# Antibody Fv variants against a Micromonosporaceae anti-sigma factor antagonist

Target, the anti-sigma factor antagonist: MTLSITTSTLADGAVEVSPRGEIDVENAYEIREAVATQLSSGSPVRIELNMRHVTFIDSVGISALVAAFQLAGVSGVKLVVTRPSRFAHRQLWVTGLLGLFGNPQPFDEETVTA

Starting Fv: VH: QVQLVQSGAEVKKPGASVKVSCKASGYTFTHNLMHWVRQAPGQGLEWMGYILIGFGFTKYHQNFKDRVTMTRDTSISTAYMELSRLRSDDTAVYYCARFSLSSSGEAGLDYWGQGTTVTVSS VL: DIVMSQSPSSLSASVGDRVTITCKSSQSLDDYDGDDAYLAWYQQKPGKSPKLLIYWGSYRASGVPDRFSGSGSGTDFTLTISSLQPEDFATYYCQQFGNTITFGQGTKLEIK

Predicted complex (target, then binder):
Amino acid sequence: MTLSITTSTLADGAVEVSPRGEIDVENAYEIREAVATQLSSGSPVRIELNMRHVTFIDSVGISALVAAFQLAGVSGVKLVVTRPSRFAHRQLWVTGLLGLFGNPQPFDEETVTA
Amino acid sequence: QVQLVQSGAEVKKPGASVKVSCKASGYTFTHNLMHWVRQAPGQGLEWMGYILIGFGFTKYHQNFKDRVTMTRDTSISTAYMELSRLRSDDTAVYYCARFSLSSSGEAGLDYWGQGTTVTVSS
Amino acid sequence: DIVMSQSPSSLSASVGDRVTITCKSSQSLDDYDGDDAYLAWYQQKPGKSPKLLIYWGSYRASGVPDRFSGSGSGTDFTLTISSLQPEDFATYYCQQFGNTITFGQGTKLEIK
């Protein structure tokens, strides 16, 4: 297991959920649980899933993202992906899910400190 | 040893529905996508949609979205495609095809079922 | 939908020939850094289901002979068979991954 998740509240009332590492069968449920926690403990105007630090995601991980999106939708909350890593962006592309998650642009690794 | 075995040929009248099954073996069924692709006689391949097997999420091509339903039963490793309000131009061979979503794996429809011929005639 | 156009629609060639089949997309299929393309090639023999040959534009699928190669970028892609064998008689399809999946209309390869 190599996944950690942080959350923060943005100035406009959105909640940013930021997974770091690899999303696979052993930890994919944590994404949905983090989103569920934010929905139950507040009224976020939107949830932003910042995937800039996601280094691996498989179909179980993608399923967890879709589950989180649908859960937020039940509460009337939009969930989008922001700043996906190059890898995460590829996985969303090949599944045709970029549009579902707000057509995020990939994170430019050149802005990360050398 | 990956195998996808589909249900047998069907003959239907216009307005009916058909449900094609696709039984998977030799891999972890719940951790993959299943696509459905059809091929009319003498024609090319037409993508219909996919299902994320683990969660059951579906994405359909716009041409089919009001007539197609893709489901699965994970207890028997079987995917299903149901097409309703059949027309004569739905006559085709219907294929299930696996897509494995991995960082180092093949990025294509790597295993296909044998095809199910559906004939719609009045 | 991204339109995929193949050429030629059919061709005849002799065993041992070098054969090229082209595929043109209505939009670039390059990934965001330009290293790979969201494109695959399939072989379909009469009465059989399609078989994956090439993925990511240029990678051979497992068990595919060395004579098959894929190349190209942007909107222009090529499948090459370097030395045609009798078992290569088939129809070949390109396929793109985007918001939807589309296939080229196919290229029928006949052995002279």
């Amino acid at each position: 297991m190599t996944l950690s998740i942080t959350t923060s509240t943005l100035a406009d009332g959105a909640v940013e959920v930021s997974p770091r590492g690899e999303i696979d069968v052993e930890n994919a449920y944590e994404i949905r649980e983090a989103v569920a926690t934010q929905l139950s403990s507040g009224s976020p105007v939107r949830i932003e899933l910042n995937m800039r630090h996601v280094t691996f995601i498989d179909s179980v991980g993608i399923s967890a993202l879709v589950a989180a999106f649908q859960l937020a939708g039940v509460s009337g909350v939009k969930l989008v992906v922001t700043r996906p890593s190059r890898f995460a962006h590829r996985q969303l592309w090949v599944t045709g899910l970029l549009g579902l998650f707000g057509n995020p642009q990939p994170f430019d690794e050149e802005t990360v400190t050398a | 040893q990956v195998q996808l075995v589909q249900s047998g040929a069907e003959v239907k009248k216009p307005g009916a529905s058909v449900k094609v099954s696709c039984k998977a073996s030799g891999y972890t069924f719940t951790h993959n996508l299943m696509h459905w692709v059809r091929q009319a006689p003498g024609q090319g391949l037409e993508w219909m949609g996919y299902i994320l097997i683990g969660f059951g999420f579906t994405k359909y091509h716009q041409n089919f979205k009001d007539r197609v339903t893709m489901t699965r039963d994970t207890s028997i490793s079987t995917a299903y495609m149901e097409l309703s309000r059949l027309r004569s131009d739905d006559t085709a061979v219907y294929y299930c095809a696996r897509f494995s979503l991995s960082s180092s794996g093949e990025a294509g429809l790597d295993y296909w079922g044998q095809g199910t011929t559906v004939t719609v005639s009045s | 939908d991204i339109v995929m156009s193949q050429s030629p629609s059919s061709l005849s060639a002799s065993v041992g020939d070098r054969v090229t089949i082209t595929c043109k997309s209505s939009q670039s299929l390059d990934d965001y850094d330009g290293d790979d393309a969201y494109l695959a090639w399939y072989q379909q023999k009469p009465g059989k289901s399609p078989k994956l040959l090439i993925y990511w534009g240029s990678y051979r699928a497992s068990g595919v002979p060395d004579r098959f190669s894929g190349s190209g970028s942007g909107t222009d892609f090529t499948l090459t068979i370097s030395s045609l064998q009798p078992e290569d008689f088939a129809t070949y399809y390109c396929q793109q991954f985007g918001n939807t999946i589309t296939f080229g209309q196919g290229t029928k390869l006949e052995i002279k």

The site was largely helical, centred on target residues S59 to Q70 and R86 to L100, with nearby loop residues such as F56 and P106. The heavy chain covered a mostly nonpolar surface including target V66, T95 and L97, while the light chain faced target R86, R90 and W93.

Residues are numbered sequentially along each chain, and antibody residues are marked heavy-chain or light-chain. All structures and binding effects came from computation, not measurement. Each round tested one mutation against the running best, initially the starting Fv.

## Round 1: light-chain G to A at position 98

Light-chain G98, in CDR-L3, only grazed target W93 and G96. With alanine there, the Fv was predicted to bind far more weakly, and glycine was retained. Alanine made a backbone hydrogen bond to target W93, but the pose shifted and heavy-chain contacts with target V60, V66 and G96 were lost. The loop may need glycine's small size or backbone freedom.

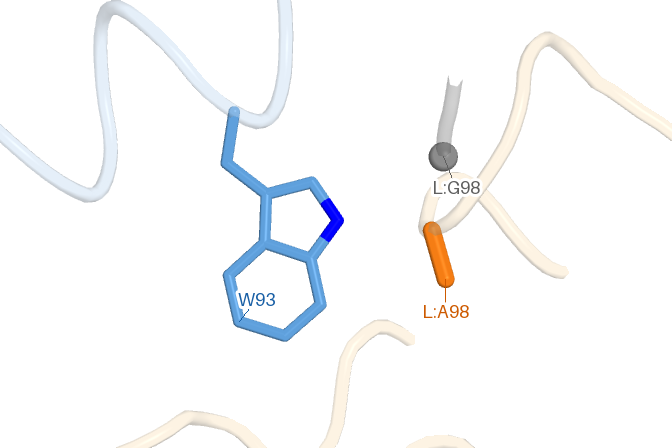
Light-chain G to A at position 98 beside target W93, with the old side chain gray, the new one orange and the target blue. These views use one predicted model apiece and draw its polar contacts as dashes; the discussion ignores those that don't recur across predictions.

## Round 2: light-chain F to Y at position 97

Light-chain F97, also in CDR-L3, hydrogen-bonded through its backbone to target W93. Tyrosine was expected to hurt and was dropped. It rested against target V94 without that bond, suggesting that accommodating the added hydroxyl disturbed the loop.

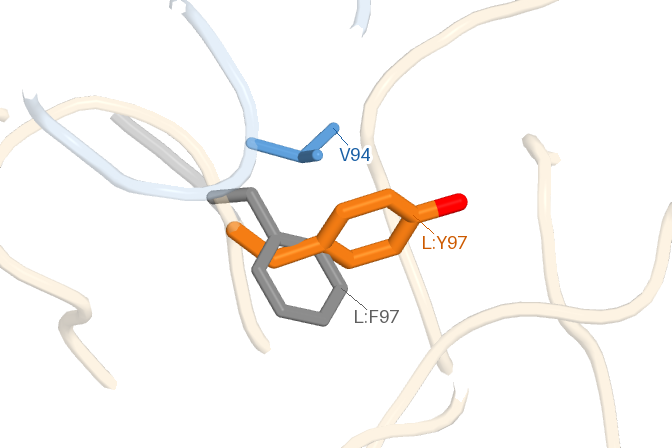
Light-chain F to Y at position 97, with target V94.

## Round 3: light-chain N to E at position 99

In the same loop, light-chain N99 made marginal contact with target G96. The glutamate variant was predicted to bind more tightly and became the running best. Its longer side chain hydrogen-bonded to the backbone of target G99, although the gain could also have come from removing asparagine.

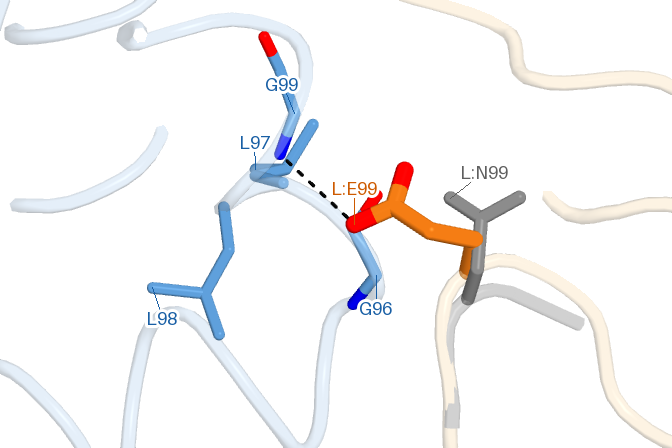
Light-chain N to E at position 99, with target G96 to G99.

## Round 4: heavy-chain F to V at position 55

Heavy-chain F55, in CDR-H2, lay along target S63, V66, A67 and Q70. Valine was expected to help and was carried forward. It touched only target A67, but heavy-chain L52 now met target S63, and heavy-chain F57 reached target L100. The smaller side chain probably let its neighbours settle closer.

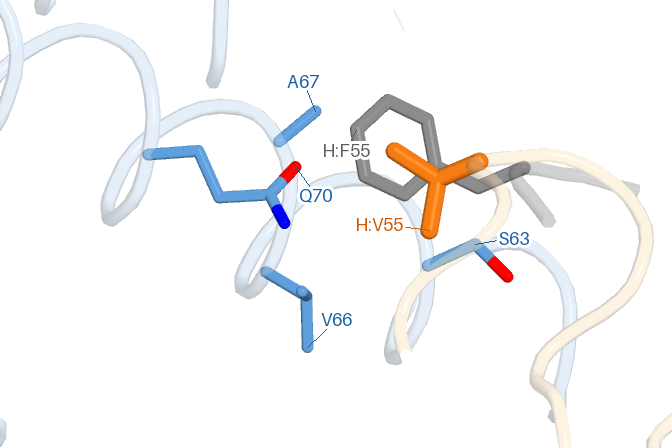
Heavy-chain F to V at position 55, with target S63, V66, A67 and Q70.

## Round 5: heavy-chain S to R at position 103

Heavy-chain S103, in CDR-H3, sat against target F56. Arginine left predicted binding about the same and was not kept. It preserved that contact and added a salt bridge to target E22, whose value may have been offset by the cost of desolvating and ordering a long, charged side chain.

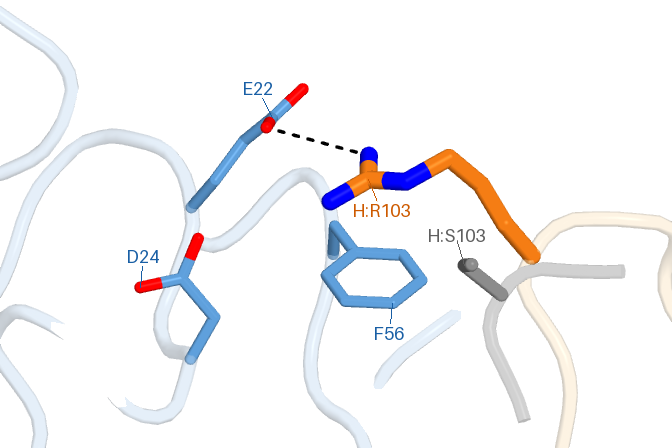
Heavy-chain S to R at position 103, with target E22, D24 and F56.

## Round 6: light-chain Y to F at position 32

Light-chain Y32, in CDR-L1, leaned on target P106. Phenylalanine was expected neither to help nor to hurt, so tyrosine stayed. The new ring contacted target R86 and P106, and the hydroxyl appeared dispensable.

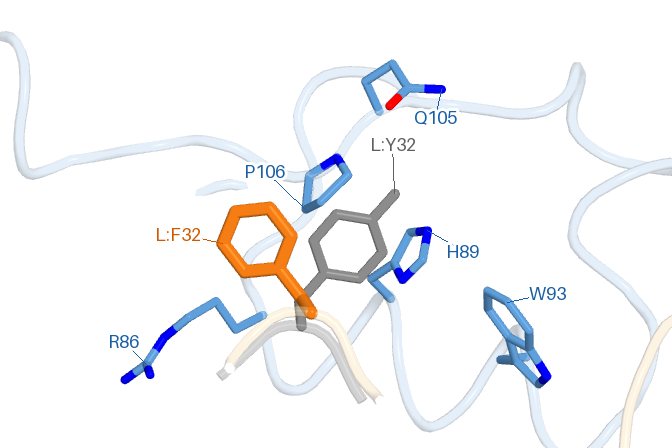
Light-chain Y to F at position 32, with target R86, H89, W93, Q105 and P106.

## Round 7: light-chain W to E at position 56

Light-chain W56, in CDR-L2, lay against target R90 and V94. No clear change in binding was predicted for glutamate, and the running best stood. Glutamate formed a salt bridge with target R90, while light-chain D31 and D36 lost theirs. It seemed to exchange partners for this arginine without adding net attraction.

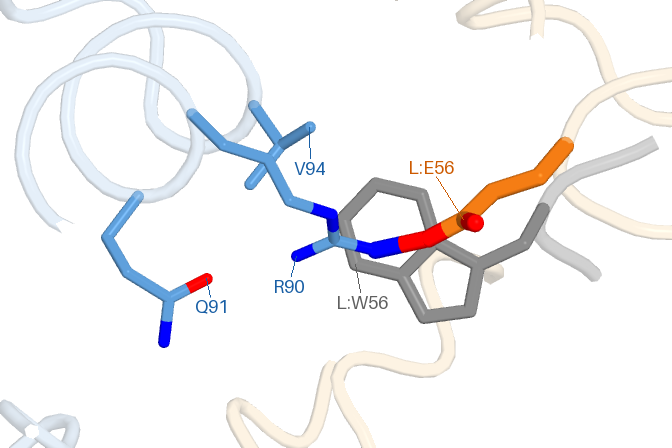
Light-chain W to E at position 56, with target R90, Q91 and V94.

## Round 8: heavy-chain F to Y at position 57

Heavy-chain F57, in CDR-H2, covered the nonpolar patch of target V66, L97 and L100. The tyrosine variant was predicted to bind about as tightly and was set aside. It covered the same residues, so the shared ring probably mattered more than the hydroxyl.

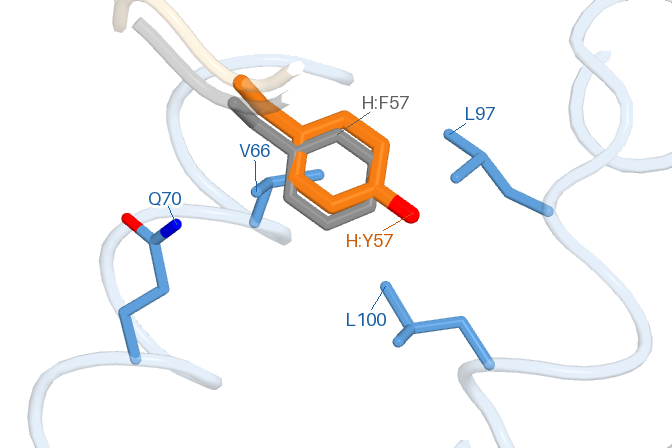
Heavy-chain F to Y at position 57, with target V66, Q70, L97 and L100.

## Round 9: heavy-chain L to F at position 33

Heavy-chain L33, in CDR-H1, scarcely reached target S59 and T95. Tighter binding was predicted with phenylalanine, and the mutation joined the running best. The ring settled against target T95, and heavy-chain V55 gained contact with target V66. The larger side chain likely filled space that leucine had left open.

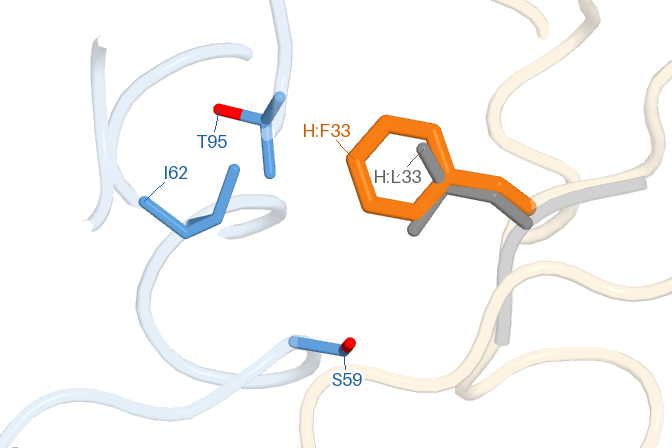
Heavy-chain L to F at position 33, with target S59, I62 and T95.

## Round 10: light-chain F to L at position 97

Light-chain F97 now touched target V94 as well as making its backbone hydrogen bond to target W93. Leucine was expected to make little difference and was not adopted. It kept both interactions, although heavy-chain L101 lost some contact with target S59 and V94. A nonpolar side chain that preserved the backbone bond apparently sufficed.

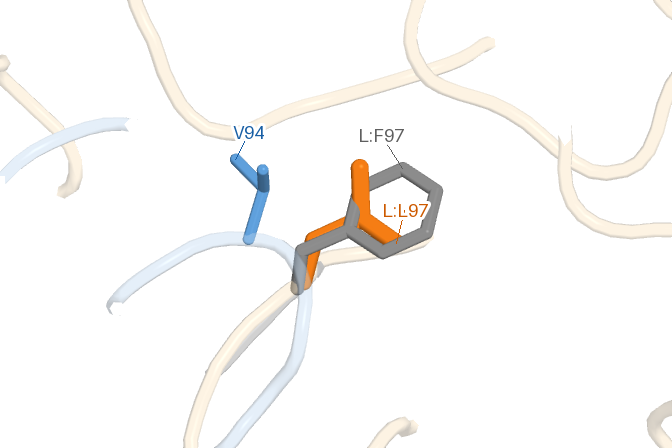
Light-chain F to L at position 97, with target V94.

## Round 11: light-chain E to D at position 99

In the running best, light-chain E99 hydrogen-bonded to the backbone of target L98 and G99. Predicted binding was essentially unchanged with aspartate, and glutamate remained. The shorter side chain lost those bonds and only brushed target G96, suggesting that they contributed little.

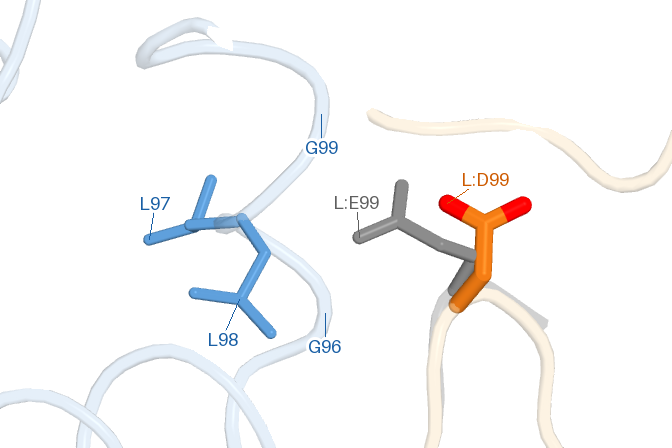
Light-chain E to D at position 99, with target G96 to G99.

## Round 12: light-chain E to A at position 99

This mutation removed the carboxylate through which light-chain E99 bonded to target L98 and G99. The variant was predicted to bind comparably and was not carried forward. Alanine made only glancing contact with target G96, while light-chain Y32 gained contact with target D108. Neither the charge nor the bonds seemed necessary, so the contacts left the gain in round 3 unexplained.

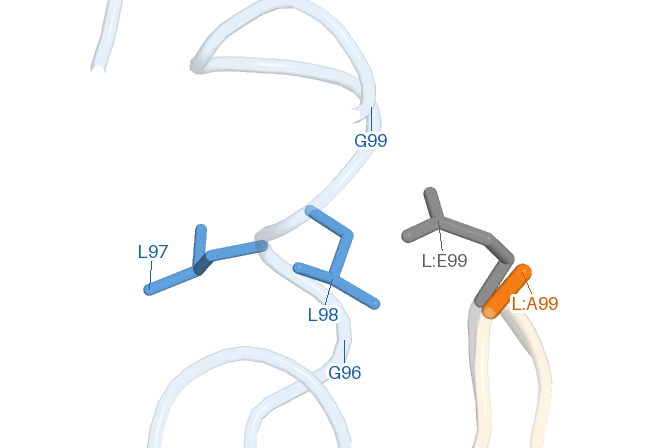
Light-chain E to A at position 99, with target G96 to G99.

## Round 13: heavy-chain S to N at position 100

Heavy-chain S100, in CDR-H3, was just within reach of target S59. Asparagine had no appreciable predicted effect, so serine stayed. The new residue made no persistent target contact, and heavy-chain L101 lost a backbone hydrogen bond with target S59 and its contact with target V94. Those losses appeared tolerable.

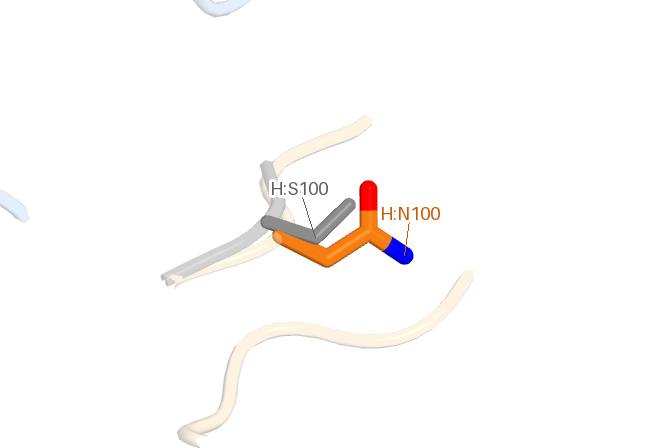
Heavy-chain S to N at position 100, with no target residue near enough to be drawn.

## Round 14: light-chain Y to D at position 32

By this round, light-chain Y32 contacted target R86 and P106 and hydrogen-bonded to target D108. Aspartate was expected to be roughly neutral and was not kept. It still touched target R86 and P106 but bonded to target H89 instead. One polar contact may have compensated for another, with no need for a ring.

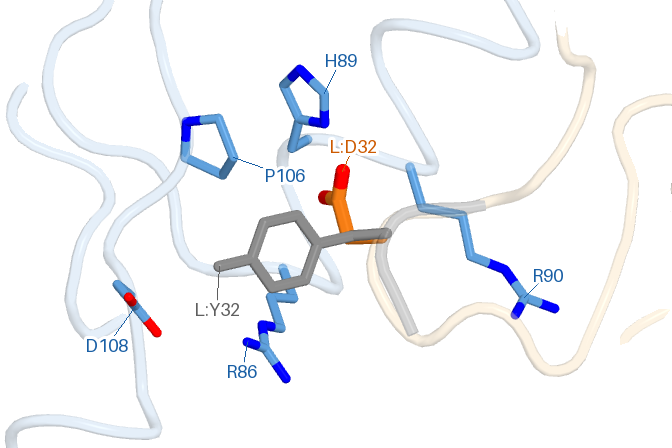
Light-chain Y to D at position 32, with target R86, H89, R90, P106 and D108.

## Round 15: light-chain G to K at position 98

Light-chain G98 still had only faint contact with target W93 and G96. Lysine was expected to hurt greatly and was rejected. It lay against target W93 and made a backbone hydrogen bond to it, but light-chain F97 lost its own bond there, and heavy-chain L101 lost its backbone bonding to target S59. As with alanine, adding a side chain probably distorted the loop and unsettled the wider interface.

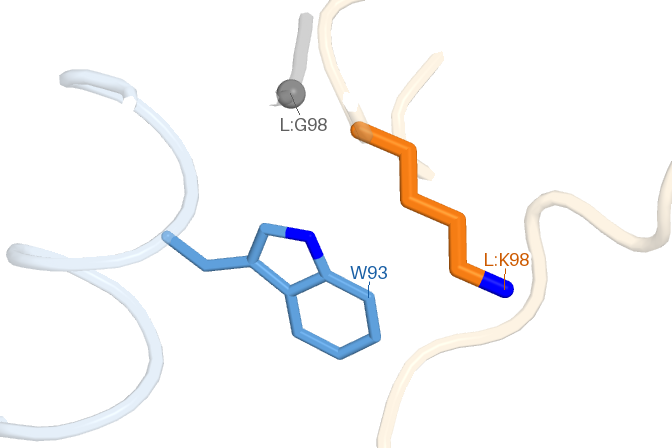
Light-chain G to K at position 98, with target W93.

## Round 16: heavy-chain S to V at position 103

Heavy-chain S103 remained against target F56. With valine, the Fv was predicted to bind much as before, leaving the running best unchanged. Valine touched the same residue, and its extra nonpolar surface apparently offered little.

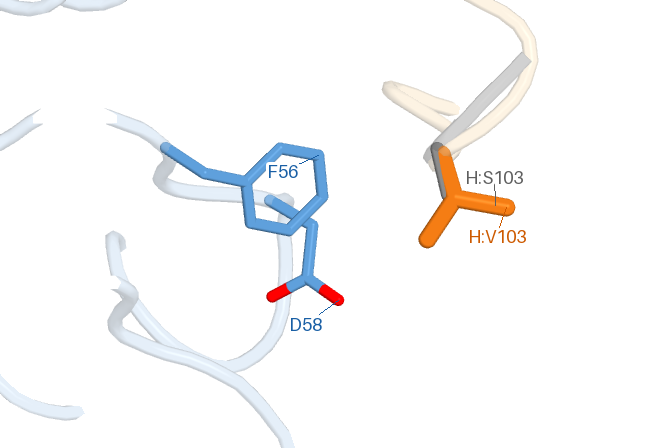
Heavy-chain S to V at position 103, with target F56 and D58.

## The final design and what the predictions favored

The best design combined light-chain N to E at position 99, heavy-chain F to V at position 55 and heavy-chain L to F at position 33. It was predicted to bind far more tightly than the starting Fv, and its interface was modelled with confidence.

Final Fv: VH: QVQLVQSGAEVKKPGASVKVSCKASGYTFTHNFMHWVRQAPGQGLEWMGYILIGVGFTKYHQNFKDRVTMTRDTSISTAYMELSRLRSDDTAVYYCARFSLSSSGEAGLDYWGQGTTVTVSS VL: DIVMSQSPSSLSASVGDRVTITCKSSQSLDDYDGDDAYLAWYQQKPGKSPKLLIYWGSYRASGVPDRFSGSGSGTDFTLTISSLQPEDFATYYCQQFGETITFGQGTKLEIK

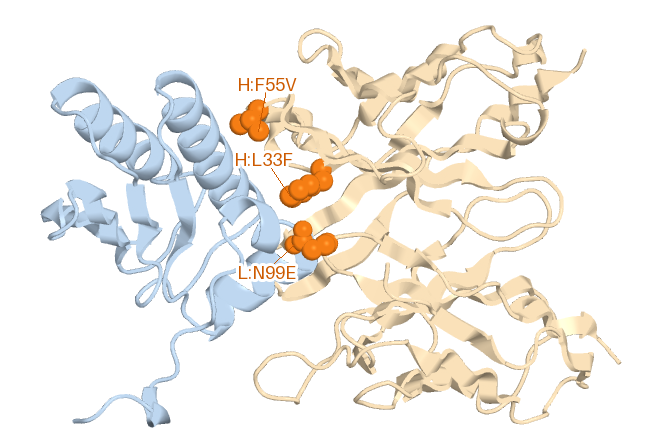
The final complex, with the target pale blue, the Fv pale orange and side chains that differ from the start as orange spheres.

Across the target's nonpolar surface, the predictions favored side chains sized to fit: heavy-chain F33 against target T95, and the compact heavy-chain V55 beside heavy-chain L52 over target S63 and V66. Either F or Y at heavy-chain position 57 suited target V66, L97 and L100. Heavy-chain F99 and L101 covered target V94, and heavy-chain Y50 and K59 bonded to the backbone of target T95 and G96, though these positions were never varied.

In the final model, acidic light-chain D31, D33 and D36 paired with target R86 and R90, while aromatic light-chain Y38 and W56 lay against target R90 and V94. The predictions favored F or L at light-chain position 97 and, most strongly, glycine at light-chain position 98. Light-chain position 99 accepted E, D or A, and light-chain position 32 and heavy-chain positions 100 and 103 tolerated the mutations tried.

The predictions argued against a side chain at light-chain position 98, tyrosine at light-chain position 97 and a bulky ring at heavy-chain position 55. New salt bridges to target E22 or the already paired R90 brought no expected benefit.